# Fitting a minibinder to a TPM domain-containing protein

A tryptophan presents its broad indole ring from a helix of our target, a TPM domain-containing protein from Neisseriaceae. Nearby lie other hydrophobic side chains and several positive charges. What should a 66-residue minibinder offer such a surface?

The target: MEQNKFKRLWQHWLHPRFRVERYLPTSDLQRISREIGLSEQNHCGQIRFVVESRYPSAEVLRGLDTRTRAWQWFGELGVWNTEMNSGVLVYISFADHAVEIVADRGIAAKVDDADWQHVCQTMREAFRQGAFVTGLENGLREVSGLLTEHLPRSEGCNGGDNELPDDVVLR

The starting binder: SEELRQKDLAFYLRAREIVDRVLEILREILRRAKSEGARRLTRQLISASQFARQTIENFIRELRAQ

Backbone model:
């Protein structure tokens, strides 16, 4: 039997936003947002984080997967809209216990998928242990490291002036 | 914070109440269902709801232990 969509429906229903806020206090998210901005002083990338508690029931029943949802957020937040095509979205679904990284063309061509998957795996392990803030911090550090390695600001950036907001989206 | 913990607890106590009602309904449907397709679907719904109930109980236990 395929993944029991009814278990997934319950799982999503059981993760209301206020439960997520318990694990990710506003002050920690604001600190991470500042760290995103500071990290961008070292690379030509633009990093966005999205933490989503759950999907509407209709989308769960339609089988919306986390990769597709991450791409929807990539589009909605304009992560594609950078001069160097160097946007990176880090997407976390609490209800699905999932982490997805969507990298735009300018950085995706330079970074192996295995490196992105390693970042996701590290974050999922912290998430599994209940260390959600640590997981986000680890994800930021690793993504920033990859961006600095492949798009260092020391080699010049074409569109380096705050192209995307730094705030962590909590939905 | 204690405020958020109490909000979580209230939510999951309500959720337990709801899942117990859902299970009651599903078990009655299973008793009445004649086709094997309907019985199979109903068993899947019961299994998913039992899993959800265990998840809810675990959350309640964790919240009360804090």
């Amino acid at each position: 039997m395929e993944q029991n969509k009814f278990k997934r429906l319950w799982q999503h229903w059981l993760h209301p936003r206020f439960r997520v806020e318990r694990y990710l206090p506003t002050s920690d998210l604001q600190r991470i947002s500042r760290e995103i901005g500071l990290s961008e002083q070292n690379h030509c990338g633009q990093i966005r984080f999205v933490v989503e508690s759950r999907y509407p029931s209709a989308e769960v029943l339609r089988g919306l997967d986390t990769r597709t949802r991450a791409w929807q957020w990539f589009g909605e937040l304009g992560v594609w809209n950078t001069e160097m095509n160097s946007g990176v979205l880090v997407y976390i679904s609490f209800a699905d216990h999932a982490v997805e990284i969507v990298a735009d063309r300018g950085i995706a061509a330079k970074v192996d998928d295995a490196d992105w998957q390693h970042v996701c795996q590290t974050m999922r392990e912290a998430f599994r242990q209940g260390a959600f803030v640590t997981g986000l911090e680890n994800g930021l550090r690793e993504v920033s490291g990859l961006l600095t390695e492949h798009l260092p600001r020391s080699e010049g950036c074409n569109g380096g002036d705050n192209e995307l907001p730094d705030d962590v989206v909590l939905r | 914070s204690e405020e958020l913990r109490q909000k979580d607890l209230a939510f999951y106590l309500r959720a337990r109440e709801i899942v117990d009602r859902v299970l009651e309904i599903l078990r009655e449907i299973l008793r009445r269902a004649k086709s094997e397709g309907a019985r199979r679907l109903t068993r899947q719904l019961i299994s998913a709801s039992q899993f959800a109930r265990q998840t809810i109980e675990n959350f309640i236990r964790e919240l009360r232990a804090q």

Two binder helices cover the target from Phe6, past Trp10 and Leu14, to Phe18, Arg19 and Arg22. All structures and binding outcomes here are computed, not measured. Each mutant edits the baseline, the best binder so far, which stays unchanged unless we say otherwise.

## 1. D8W/L63R

How does D8W/L63R compare with the baseline in affinity? It is predicted to fall short. Binder Asp8 lay against target Phe18 and Arg19, while binder Leu63 grazed target Arg22. The mutant cannot be placed reliably. Removing an acid and adding a base near arginines may be unfavorable, but neither edit is isolated.

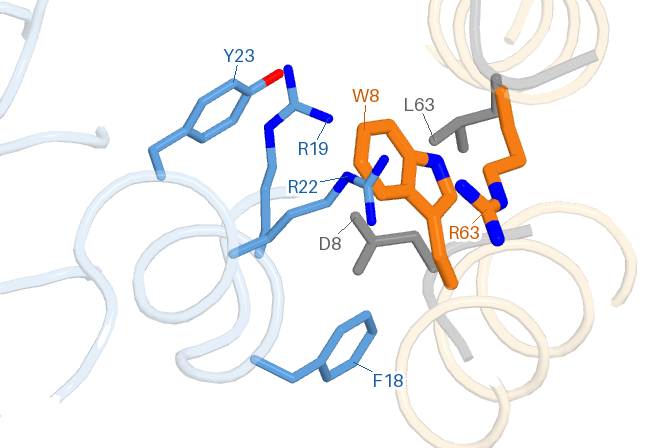
D8W/L63R, with old side chains gray, new ones orange, and target Phe18, Arg19, Arg22 and Tyr23 blue. Here and below, any dashes link polar atoms that lie close in one sampled model; the text goes by what most predictions agree on, which may be fewer bonds.

## 2. R40Y

Does the R40Y mutant bind more tightly than the baseline? No, about as tightly, by prediction. Neither arginine nor tyrosine keeps a consistent contact with the target here, which probably explains the indifference.

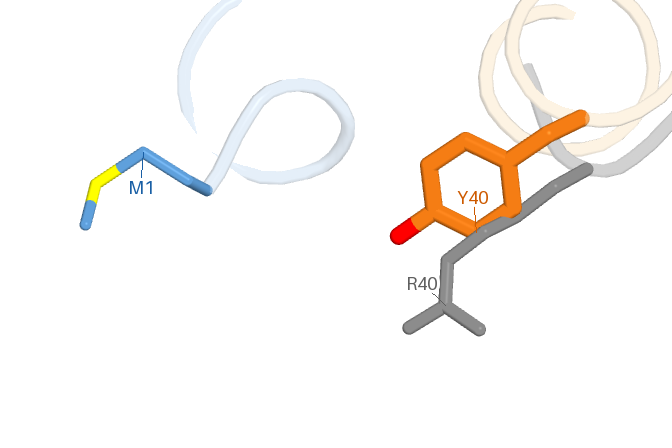
R40Y with target Met1.

## 3. A48F

Does A48F make this a weaker binder? Yes, it is modelled as weaker. Binder Ala48 fits its methyl against target Phe6 and Lys7. With phenylalanine, no dependable arrangement emerges, perhaps because the ring lacks room.

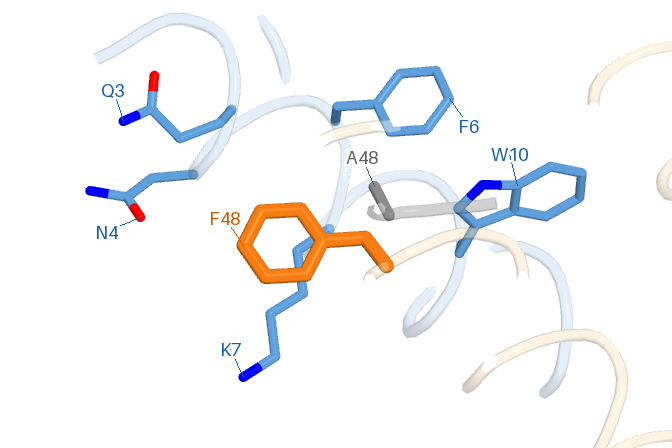
A48F with target Phe6, Lys7 and Trp10.

## 4. F11M

Would you expect F11M to help engage the target? No, it is predicted to hinder engagement greatly. Binder Phe11 spans target Leu14, Pro16 and Phe18, whereas the mutant's placement is uncertain. A flexible chain may be a poor substitute for a flat ring.

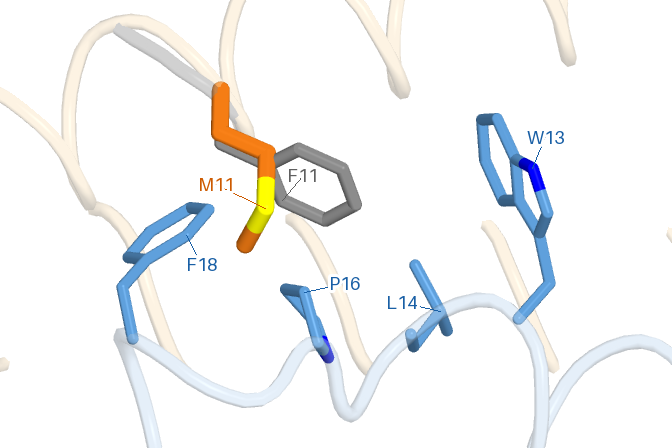
F11M overlaid on the earlier pose, with target Leu14, Pro16 and Phe18.

## 5. Y12D/F59W

Does Y12D/F59W make the binder stick better? Yes, predicted binding improves, and this becomes the baseline. Binder Tyr12 touched target Leu14 and Arg19, hydrogen bonding to the leucine's backbone and to the arginine. Asp12 trades all that for a salt bridge with the same arginine.

Binder Phe59 met only target Arg19, while the larger tryptophan also reaches target Leu14 and His15. Charge pairing or wider coverage could each help, and this mutant cannot separate them.

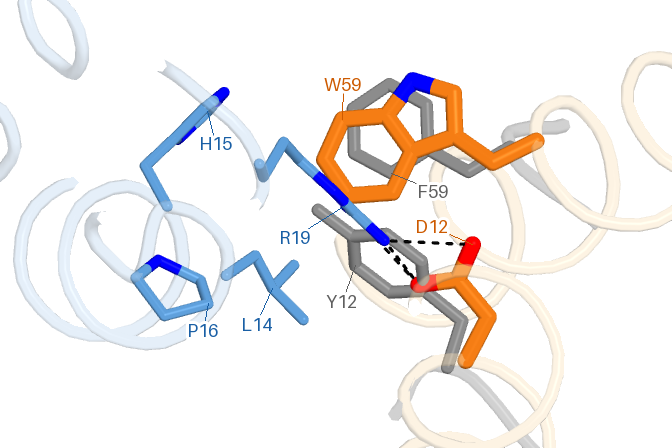
Y12D/F59W with target Leu14, His15 and Arg19.

## 6. K7E

Does K7E gain or lose affinity? Neither: computed affinity is roughly conserved. Binder Lys7 rests on target Phe18, while glutamate only brushes target Arg22. Binder Asp8 also gains a salt bridge to target Arg19, so the changes may cancel.

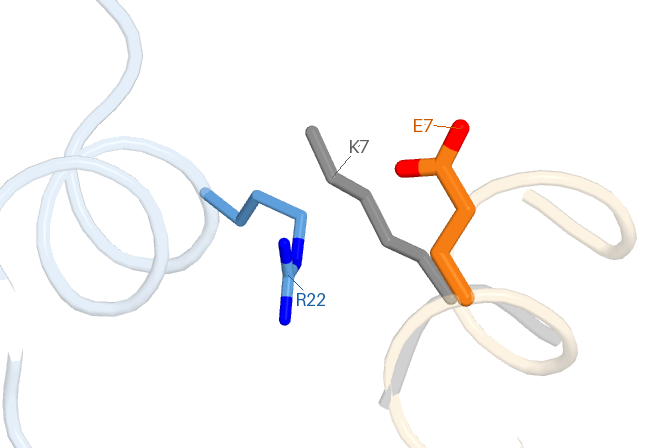
K7E with target Arg22, the old binder overlaid on the new pose.

## 7. V19F/A52Y

How does V19F/A52Y measure up to the baseline? Its predicted affinity falls short. Both positions still touch target Trp10. Binder Tyr52 also reaches target Lys7, Gln11 and Leu14, hydrogen bonding to the lysine's backbone and the glutamine. However, binder Ser49 loses its hydrogen bond and packing with target Trp10, which may outweigh the additions.

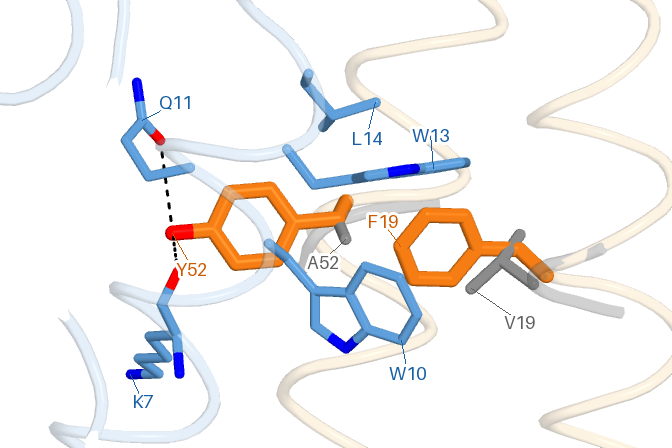
V19F/A52Y with target Lys7, Trp10, Gln11 and Leu14.

## 8. R5M/I56G

Does R5M/I56G bind more tightly? No, far less tightly in the prediction. Binder Arg5 skimmed target Arg22, and binder Ile56 pressed against target Leu14. The mutant gives no trustworthy complex. Glycine removes a hydrophobic side chain and tends to loosen helices, a plausible cause, though either edit could contribute.

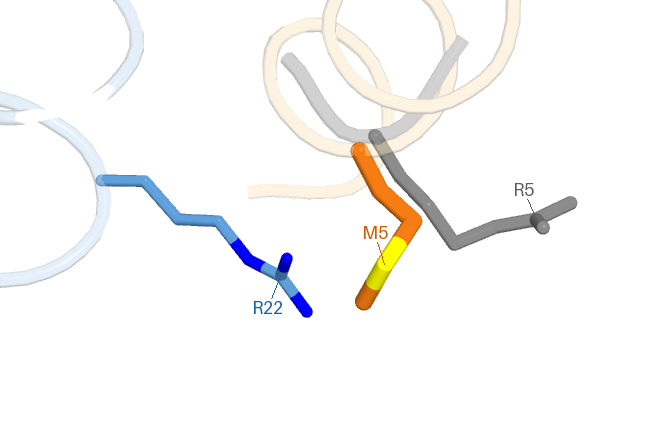
R5M with target Arg22.

## 9. L45M

Does L45M weaken the binder? No, it is predicted to be stronger, and we carry it forward. Methionine, like leucine, lies against target Phe6, and binder Gln44 gains a backbone hydrogen bond with target Asn4. The unbranched chain may let this end settle more comfortably.

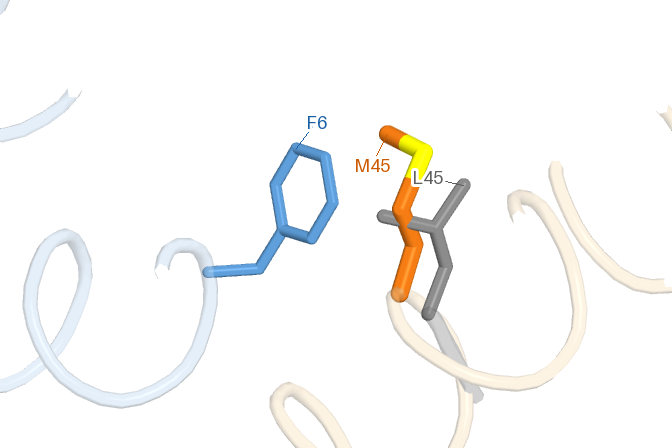
L45M with target Phe6.

## 10. V19R/L63A

Should V19R/L63A help engagement? No, it is expected to hinder it severely. Binder Val19 sat against target Trp10, and binder Leu63 scarcely reached target Arg22. The mutant has no reliable pose to inspect. Burying a charge beside the indole could be costly, but the edits are not separated.

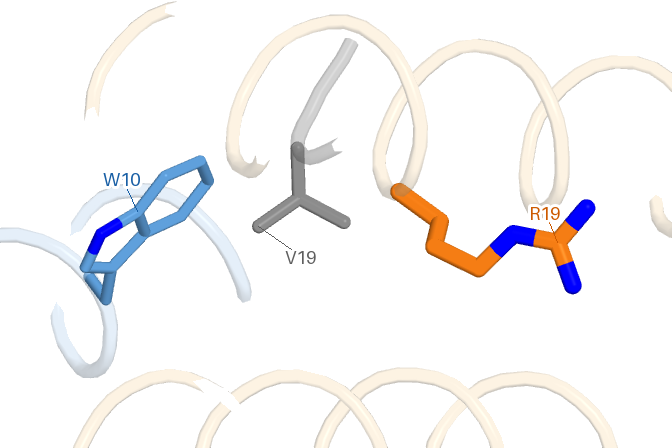
V19R overlaid on the earlier pose, with target Trp10.

## 11. A48D

Does the binder stick better with A48D? No, modelled binding stays roughly where it was. Aspartate keeps alanine's contacts with target Phe6 and Lys7 and hydrogen bonds to target Asn4. That may offset what slips away: binder Leu41, Gln44 and Phe51 lose their links to target Phe6, Asn4 and Lys7, respectively.

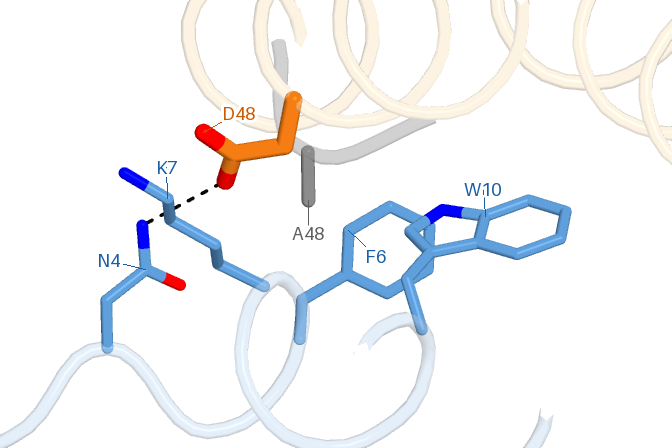
A48D with target Asn4, Phe6 and Lys7.

## 12. A48W

Is affinity gained or lost with A48W? A great deal is predicted to be lost. Tryptophan retains target Phe6 and Lys7 and, along with binder Leu41 and Gln44, picks up target Gln3. The contacts lost match those of A48D, so they alone cannot explain the drop. Bulk is a likelier reason.

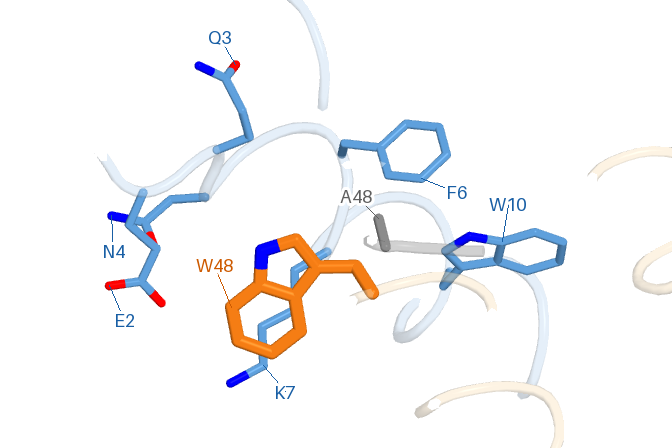
A48W with target Gln3, Phe6 and Lys7.

## 13. S49F

Where does S49F stand against the baseline? It falls far short in computed affinity. Binder Ser49 nestles against target Trp10 and hydrogen bonds to it. Phenylalanine cannot make that bond and hardly meets the indole, suggesting that a small polar partner suits this spot.

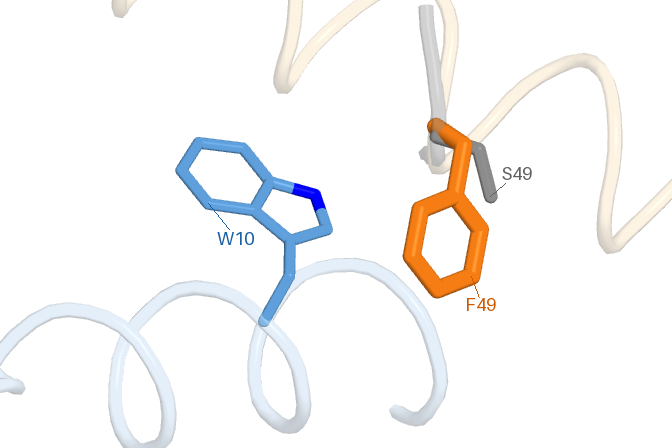
S49F with target Trp10.

## 14. D12Y

Does the reversal D12Y tighten binding? No, it is predicted to loosen it. Tyrosine touches target Arg19 and hydrogen bonds to it, but aspartate's salt bridge is gone, and binder Trp59 leaves target His15. This single edit suggests that the negative charge matters.

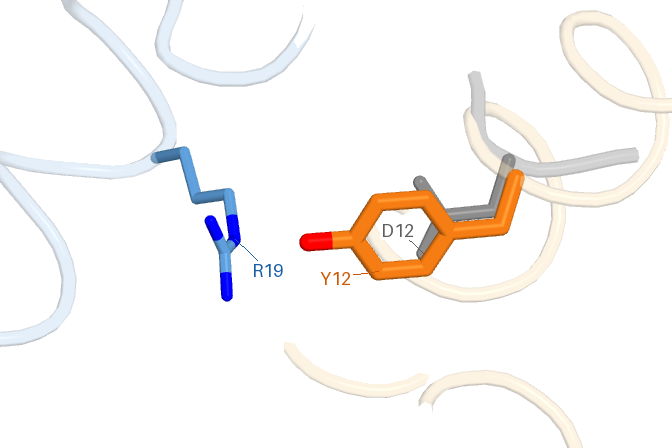
D12Y with target Arg19.

## 15. V22L

Does V22L make a weaker binder? No, computed binding is essentially unchanged. Valine and leucine both merely graze target Trp10. Binder Gln66 loses its hydrogen bond to target Arg22, apparently at little cost.

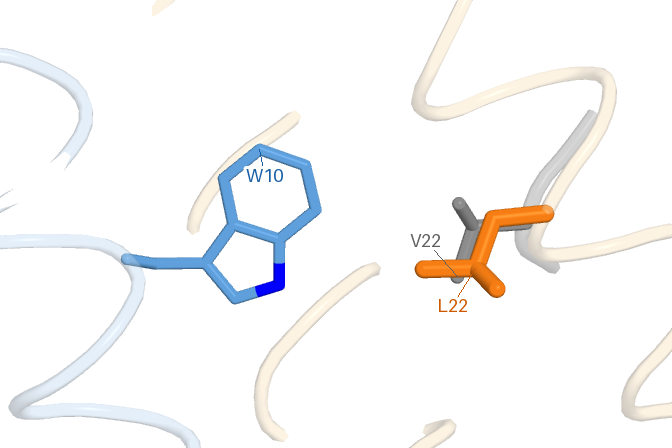
V22L with target Trp10.

## 16. V22I/A48L

Would you expect V22I/A48L to aid engagement? No, the prediction is a large setback. Binder Ile22 meets target Trp10 more fully than valine did, and binder Leu48 keeps alanine's partners, target Phe6 and Lys7. As with A48W, binder Gln44 shifts to target Gln3, while binder Leu41 and Phe51 lose contacts. Crowding at position 48 would fit, although V22I may contribute.

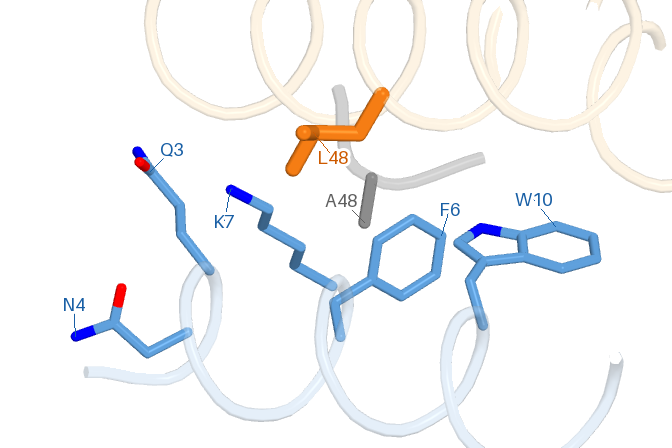
A48L with target Gln3, Phe6 and Lys7.

## 17. A15E

Does A15E improve the binder's grip? No, predicted binding becomes much worse. Binder Ala15 only brushes target Leu14. Glutamate lies against target Trp13 and Leu14 and hydrogen bonds to the tryptophan, but drawing a carboxylate out of water among hydrophobic neighbors probably costs more than that bond repays.

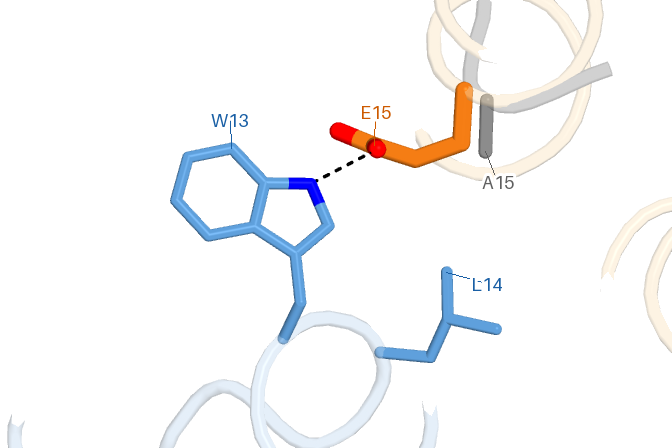
A15E with target Trp13 and Leu14.

## 18. W59F

Does the reversal W59F gain or lose affinity? Neither: predicted affinity holds about level. Phenylalanine keeps target Arg19 but gives up target Leu14 and His15, while binder Thr55 picks up the leucine. Together with D12Y, this points to binder Asp12 as the main source of the fifth mutant's gain.

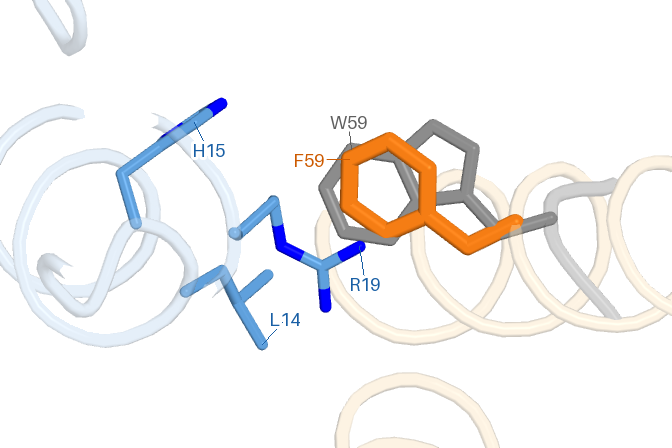
W59F with target Leu14, His15 and Arg19.

## 19. D8V

How does D8V compare with the baseline in affinity? It is predicted to outperform it, and we keep the edit. Binder Asp8 formed a salt bridge with target Arg22, whereas valine fits against target Phe18, Arg19 and Arg22. Binder Leu4 also gains target Phe18, though binder Gln44 loses its bond to target Asn4. Arginines have hydrocarbon stems, and covering these and the neighboring ring may be worth more here than pairing charges.

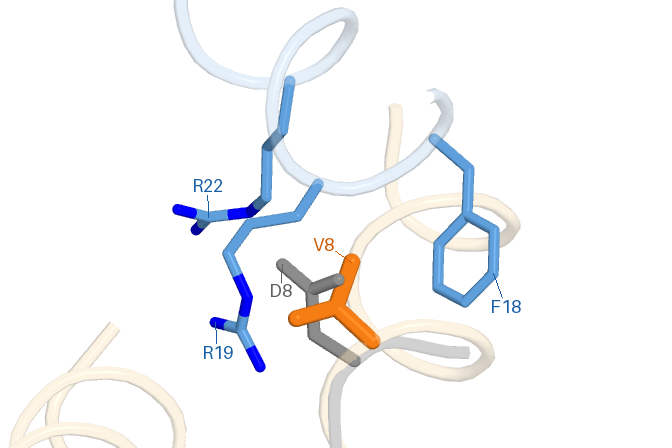
D8V with target Phe18, Arg19 and Arg22.

## What does this target want?

The best design carries D8V/Y12D/L45M/F59W and is predicted to bind far better than the start.

Its sequence: SEELRQKVLAFDLRAREIVDRVLEILREILRRAKSEGARRLTRQMISASQFARQTIENWIRELRAQ

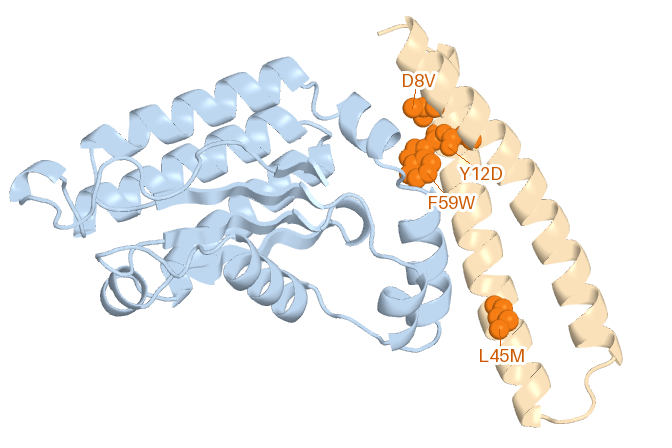
The final complex, with the target pale blue, the binder pale orange and side chains that differ from the start as orange spheres.

On the binder's first helix, the predictions favor valine at 8 against target Phe18 and the arginines, phenylalanine at 11 across target Leu14, Pro16 and Phe18, and aspartate at 12 facing target Arg19. On the second, they favor methionine at 45 and a small residue at 48 beside target Phe6, with serine at 49 bonding to target Trp10. Either phenylalanine or tryptophan serves at 59.

They also favor keeping the hydrophobic binder residues Val19 and Ala52 on target Trp10 and binder Ile56 on target Leu14, though that evidence comes from paired edits. They disfavor bulk at binder positions 48 and 49, glutamate at 15 and loss of the ring at 11. Throughout, added contacts alone are a poor guide to predicted binding: the side chain's size and chemistry must also suit its place.